Scientist: The target is a bacterial MaoC family dehydratase: MANKTVIDGIAGLEALAGKDLGKSEWRTMKYEDIVRFADATGDHQWIHVDRERVKRDSPFGAPIAHGYFTLSLIAGLFFEMVETRNFGMVINYGLNKVRFPAPLKEGQRYRLAMKMQDAKQAGNAVEALVAATIEVEGESKPACAAEVVFRFYETK

The starting design is a 68-residue minibinder: GKKGIEKLEELAKIAKSQGDFDYDASQFPNPLIRVLFLIFMLLYWGVITSEQSDEYTEKAHKAWEESQ

Co-folded model of the target and the binder:
């Protein structure tokens, strides 16, 4: 039974600078979730949703998740791995760099791997710079590689 | 035939020049799949339009048929 990493206040956050935060549990990419993301964003390009056309024109023979969908998975998986304590607010402030080296096919398993690169004061917040990848089971290249900026604000 | 394979190799060269590829061609079972992969990744990365992808994909299939 895996327990969450606890980040307790600013001191707890700063103590993690430079450290590997581990990996989430594996999850399976479901076609239905790809369709939901397509519906929500309006991006119904055939590579994501057209199960018949991918058999002919896709080298993978299967629908793939949108790149932005693989990026969007990071926040939820982060909070599965991490419990924050004694903060008023934790927000997804931004991203420094994002790449989508390989697709994530329906039916493939994926997980989040994270390393805390830095934690530094930024005004009334501490900015945590996290190297985050969406690993794909059995593949050498990730579906998403991102430098994520979280901002942690103290409890008032 | 021979011309079909040469056309596939030419398409692969053109596609590779448009993207930042790092791949081992031996991982693909045949020249058609190699070309489709290159075209697919360019489309996925947004380097080419859907219309360009359709054009290149049809050329690849036609060249493959010629090689059979």
């Amino acid at each position: 039974m895996a327990n969450k990493t606890v980040i307790d206040g600013i001191a707890g956050l700063e103590a993690l600078a430079g450290k590997d935060l581990g990996k989430s549990e594996w999850r399976t990419m479901k076609y239905e979730d790809i369709v939901r993301f397509a519906d929500a964003t309006g991006d119904h390009q055939w590579i994501h949703v057209d199960r018949e056309r991918v058999k002919r024109d896709s080298p993978f023979g299967a629908p793939i998740a949108h790149g932005y969908f693989t990026l969007s998975l990071i926040a939820g998986l982060f909070f599965e791995m991490v419990e924050t304590r004694n903060f008023g607010m934790v927000i997804n402030y931004g991203l420094n760099k994002v790449r989508f080296p390989a697709p994530l096919k329906e039916g493939q398993r994926y997980r989040l791997a994270m390393k805390m690169q830095d934690a530094k004061q930024a005004g009334n917040a501490v900015e945590a710079l996290v190297a985050a990848t969406i690993e794909v089971e059995g593949e050498s290249k990730p579906a998403c590689a991102a430098e994520v900026v979280f901002r942690f604000y103290e409890t008032k | 035939g021979k011309k079909g394979i040469e056309k596939l190799e030419e398409l692969a060269k053109i596609a590779k020049s448009q993207g930042d590829f790092d791949y081992d061609a031996s991982q693909f079972p045949n020249p058609l799949i190699r070309v489709l992969f290159l075209i697919f990744m360019l489309l996925y990365w947004g380097v080419i339009t859907s219309e360009q992808s359709d054009e290149y994909t049809e050329k690849a299939h036609k060249a493959w048929e010629e090689s059979q």

What is the site like?

Colleague: The target's helices supply Trp46, Ile47, His48 and the charged Arg53, Arg56 and Asp57. Its loops add Gln45, Ser58 to Phe60, Ile64 to His66, Phe100 to Pro103, and Lys141. All structures and binding outcomes here are computed, not measured. The starting design, our first baseline, has no reliable placement on the target.

Scientist: Take binder Phe40 to Lys, in the second helix, where no contacts can be assigned. Is this mutant expected to keep, gain or lose binding?

Colleague: Likely to lose binding. It also lacks a reliable placement, so contacts cannot explain why.

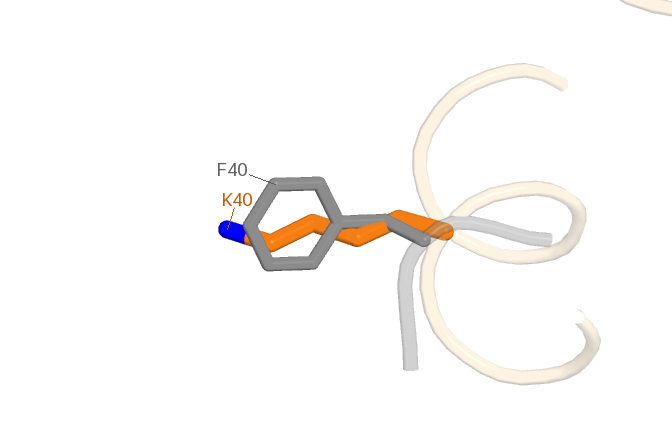
Phe40 to Lys, with the old binder overlaid on the new pose; close-ups show old side chains in gray, new in orange and target residues in blue, though none is near enough here. Here and below, any dashes link polar atoms that lie close in one sampled model; only those that persist from model to model count as bonds in the text.

Scientist: Would that same Phe40 to Val be a gain or a loss?

Colleague: A large predicted gain, and the new baseline. The binder now settles into place, with Val40 against the target's Trp46, Ile47, Ser58, Pro59 and Phe60. This mostly nonpolar patch probably suits a compact hydrophobic group, with Phe too bulky and Lys costly to bury.

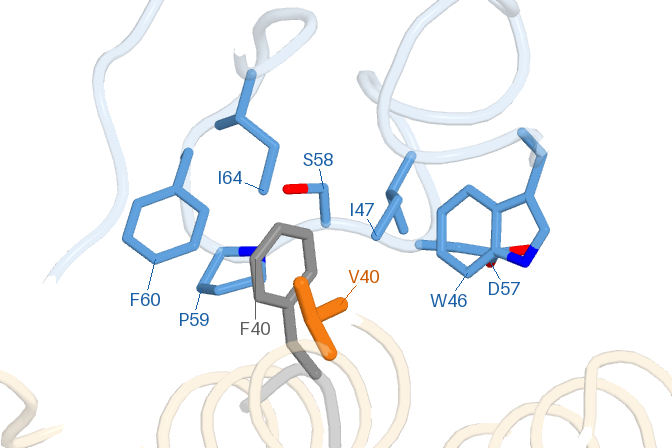
Phe40 to Val, among target residues including Trp46, Ile47, Pro59 and Phe60.

Scientist: In the same helix, Leu36 rests against target Asp57, and Tyr44 against target Ile47, His48, Ile64, His66, Gly67, Phe100 and Pro103. What's the verdict on Leu36 to Asn with Tyr44 to Asn?

Colleague: Very unfavorable: predicted binding is much weaker, and the placement becomes uncertain. Small polar amides probably cannot replace so much nonpolar surface, but the effects of the two replacements cannot be separated.

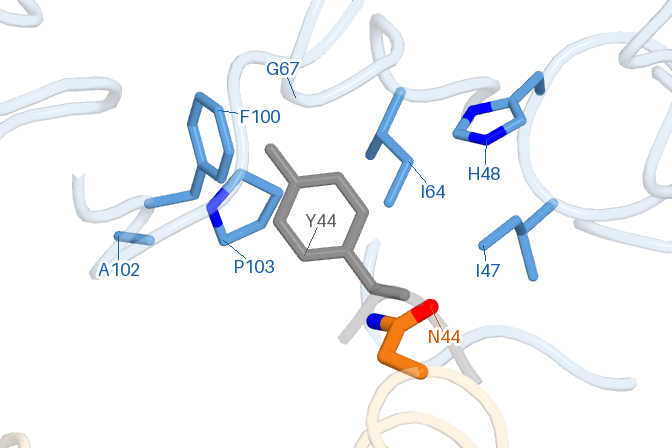
Tyr44 to Asn, overlaid on the earlier pose, near target Ile47, His48, Ile64, Phe100 and Pro103.

Scientist: Val40 sits in the target's Trp46 and Phe60 patch. True or false: with Val40 to Ala, the binder no longer binds as well as the baseline.

Colleague: True, it is predicted to bind far less well, with no dependable pose. Ala probably underfills a space that Phe overfills. Val40 stays.

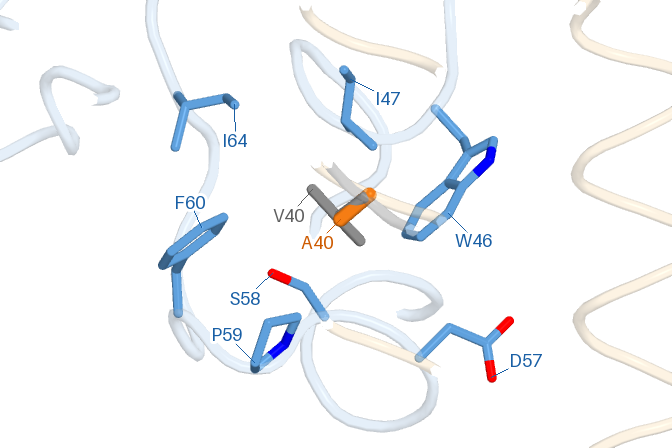
Val40 to Ala, beside target Trp46, Ile47, Pro59 and Phe60.

Scientist: Ile33, in the second helix, touches target Pro59. What should we expect from Ile33 to Gln?

Colleague: It is likely to gain binding, and becomes the baseline. Gln33 only grazes the target's Ser58 and Pro59, so contacts hardly explain it. A polar group may suit this rim position better.

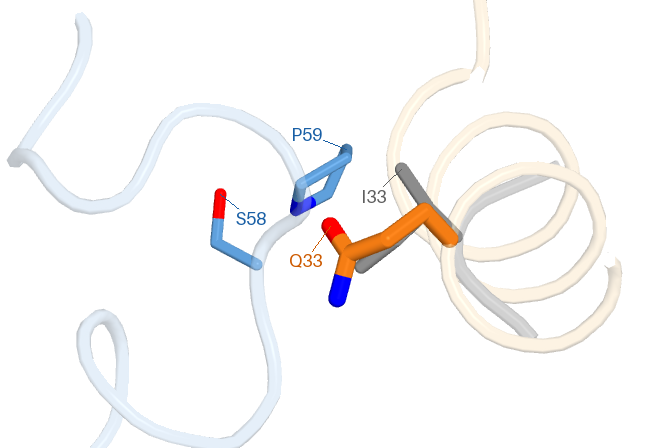
Ile33 to Gln, next to target Ser58 and Pro59.

Scientist: Lys13, in the first helix, has no lasting contact with the target. Is Lys13 to Glu a gain or a loss?

Colleague: Neither one, by prediction, so Lys13 stays. Glu13 is also out of contact, probably why the charge reversal matters little.

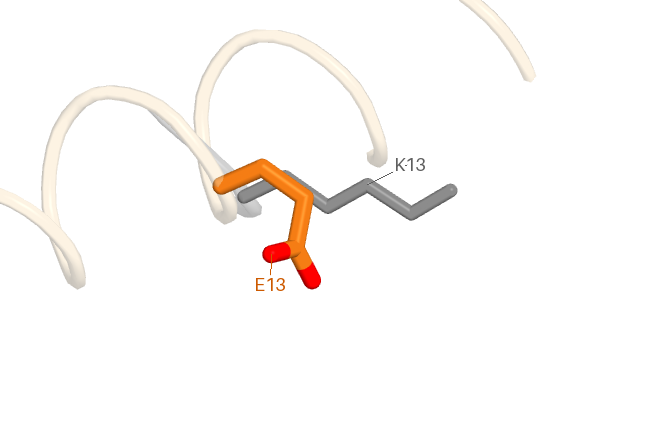
Lys13 to Glu, with no target residue near enough to draw.

Scientist: Lys16, in the first helix, is off the interface, while Phe37, in the second, meets target Pro59 and Phe60. What's the verdict on Lys16 to Met with Phe37 to Tyr?

Colleague: Unfavorable: weaker predicted binding, so neither is kept. Met16 stays clear of the target, and Tyr37 keeps the same partners. Binder Asp22 gains a salt bridge to target Lys141, and binder Phe28 and Gln33 settle against Pro59. These added contacts do not explain a loss.

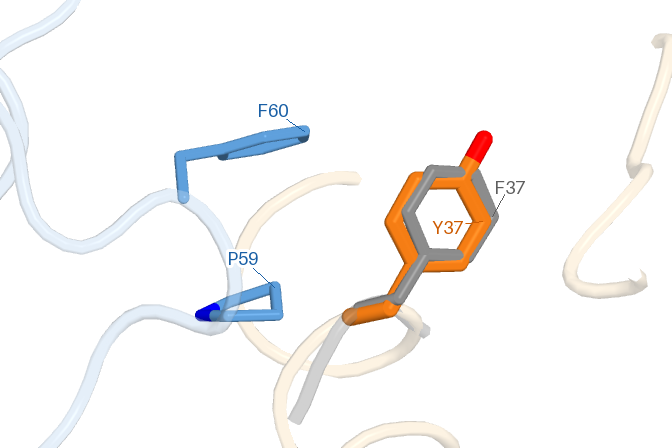
Phe37 to Tyr, against target Pro59 and Phe60.

Scientist: The binder's Val47, in a loop, makes no steady contact, and its Thr57, in the third helix, touches target Asp57. True or false: Val47 to Gln with Thr57 to Ile binds less well than the baseline.

Colleague: False; it is predicted to bind better, and both carry forward. Gln47 remains out of contact. Ile57 keeps Asp57 and reaches target Trp46, while Val40 loses target Ser58. Extra hydrophobic surface against the Trp ring may help, but neither replacement is tested alone.

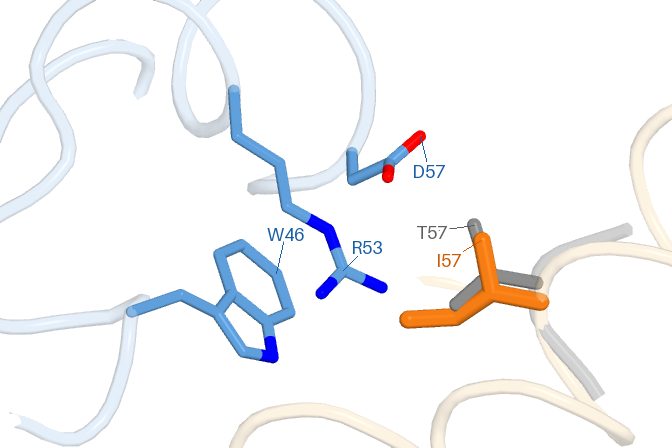
Thr57 to Ile, near target Trp46, Arg53 and Asp57.

Scientist: Lys7, in the first helix, has no steady target partner. Is Lys7 to Glu expected to keep, gain or lose binding?

Colleague: Likely to keep it, and the baseline stands. Glu7 finds no partner either, so this charge seems unimportant.

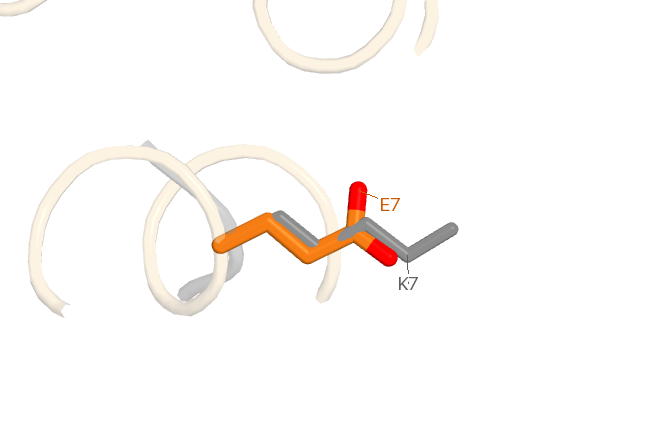
Lys7 to Glu, with no target residue close by.

Scientist: Phe37 still lies against target Pro59 and Phe60. Would Phe37 to Tyr alone be a gain or a loss?

Colleague: Neither, in the predictions, so Phe37 stays. Tyr makes the same contacts, suggesting that the ring does the work. That casts suspicion on Lys16 to Met in the earlier pair, although the baseline has since changed.

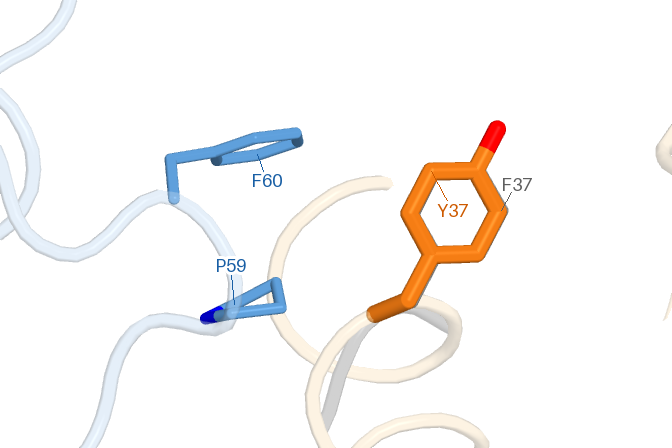
Phe37 to Tyr as a single replacement, beside target Pro59 and Phe60.

Scientist: Ser50, in the third helix, hydrogen-bonds to target Gln45. What's the verdict on Ser50 to Glu?

Colleague: Indifferent: no real predicted change, and Ser50 remains. Glu gives up the hydrogen bond but leans on target Trp46, perhaps an even trade.

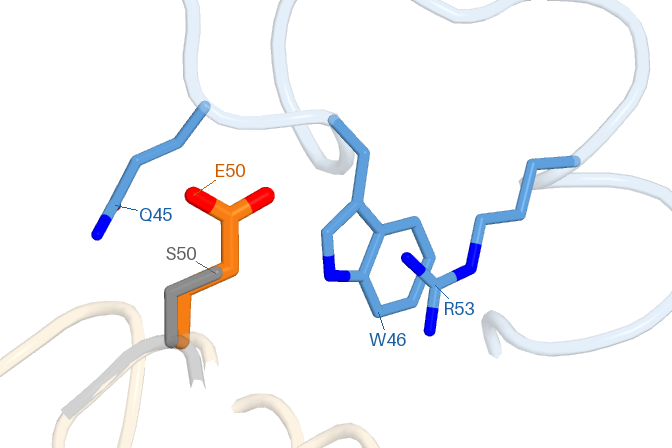
Ser50 to Glu, near target Gln45, Trp46 and Arg53.

Scientist: Tyr56, in the third helix, has no lasting target contact. True or false: Tyr56 to Phe weakens binding.

Colleague: True, as modelled, so it is dropped. Phe56 stays off the target, and binder Phe28 gains contact with target Pro59, which doesn't explain the loss. The hydroxyl may matter within the binder.

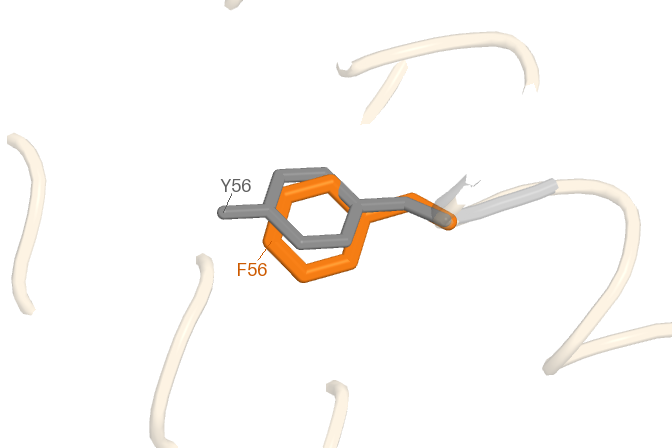
Tyr56 to Phe, with no target residue in drawing range.

Scientist: Gln18, in the first helix, is off the interface, and Phe37 meets target Pro59 and Phe60. How should Gln18 to Leu with Phe37 to Tyr fare?

Colleague: Likely to keep binding, leaving the baseline unchanged. Leu18 makes no steady contact and Tyr37 keeps its partners, again suggesting either ring serves.

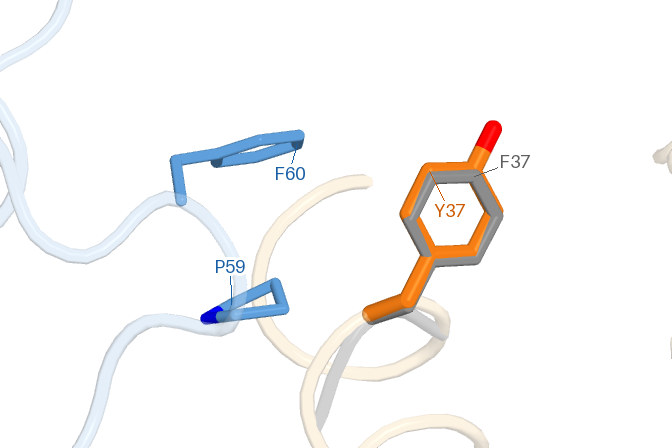
Phe37 to Tyr in the double mutant, with target Pro59 and Phe60.

Scientist: Tyr23, in a binder loop, doesn't steadily touch the target. Is Tyr23 to Glu a gain or a loss?

Colleague: A predicted loss, so Tyr23 stays. Glu23 has no partner, but other contacts shift. Binder Asp24 gains a salt bridge to target Lys141, and binder Phe28 meets target Pro59 and Phe60. Meanwhile the binder's Asp22 loses its backbone hydrogen bond to Lys141, its Tyr44 loses His66, and its Ser50 loses Gln45. Tyr23 may hold the loop in shape.

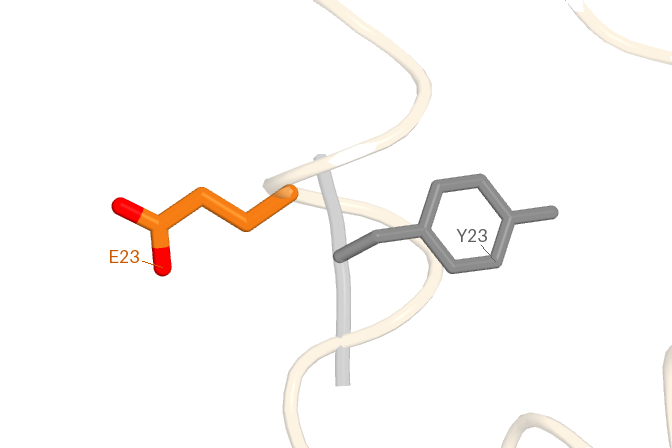
Tyr23 to Glu, with no target residue nearby.

Scientist: Ile14, in the first helix, is also out of contact. What's the verdict on Ile14 to Glu?

Colleague: Unfavorable: weaker predicted binding, and it is not kept. Glu14 doesn't engage the target, yet binder Tyr44 loses target His66. A charge here may disturb the packing of the binder's helices.

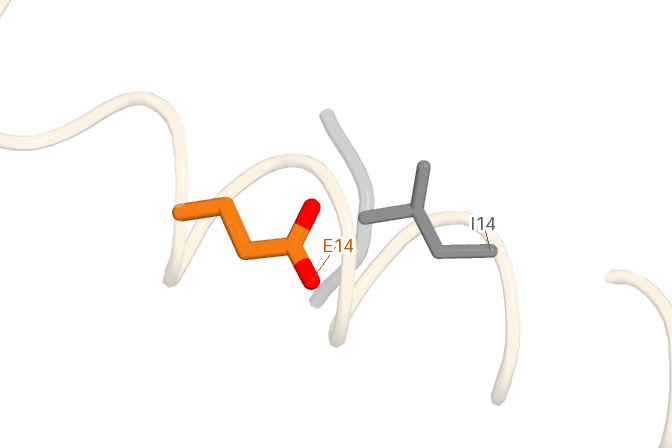
Ile14 to Glu, with the old binder overlaid on the new pose and no target residue near enough to draw.

Scientist: His61, in the third helix, lies against target Arg56 and hydrogen-bonds to target Asp57. True or false: His61 to Ala binds less well than the baseline.

Colleague: True, by prediction, so His61 stays. Ala loses both partners, and binder Tyr44 loses target His66. A methyl group can neither reach that far nor hydrogen-bond, which probably explains the loss.

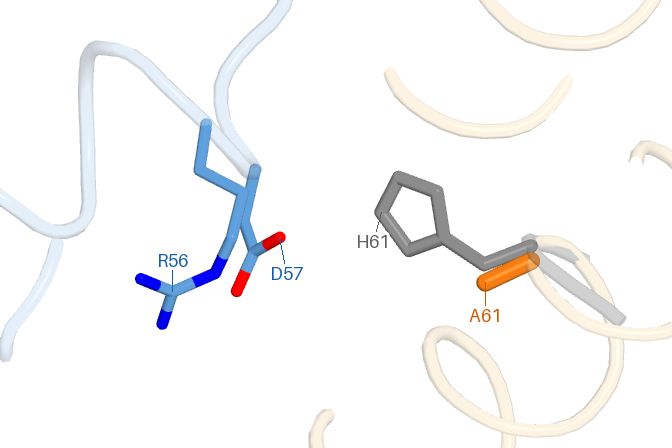
His61 to Ala, near target Arg56 and Asp57.

Scientist: Which design is best overall?

Colleague: The one carrying Ile33 to Gln, Phe40 to Val, Val47 to Gln and Thr57 to Ile. It is predicted to bind far better than the start, through a well-defined interface: GKKGIEKLEELAKIAKSQGDFDYDASQFPNPLQRVLFLIVMLLYWGQITSEQSDEYIEKAHKAWEESQ

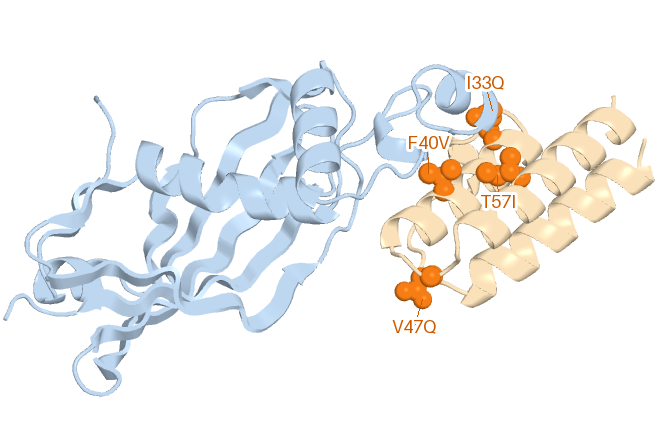
The final complex, with the target pale blue, the binder pale orange and the changed side chains as orange spheres.

Scientist: So what does this target want from a binder?

Colleague: The predictions favor a hydrophobic face on the binder's second helix. Position 40 needs a compact nonpolar side chain against target Trp46, Pro59 and Phe60: Val does better than Phe, Ala or Lys. Position 37 takes Phe or Tyr, and the rim at 33 prefers Gln to Ile. Tyr44 spans the target's Ile47, His48, Ile64 and Phe100, with binder Leu36, Met41 and Leu43 extending the face.

On the third helix, the favored design has Ile57 against target Trp46 and His61 bonded to target Asp57. Its other polar links, not shown to be essential, run from binder Asp54 to Arg53, Ser50 to Gln45, Trp45 to the Phe100 backbone, and Asp22 to Lys141.

The predictions tolerate Glu at binder positions 7, 13 and 50. They advise against putting Asn at both 36 and 44, trimming His61 to Ala, placing Glu at 14 or 23, or removing Tyr56's hydroxyl. Even residues that make no steady contact with the target may be holding the binding face in shape.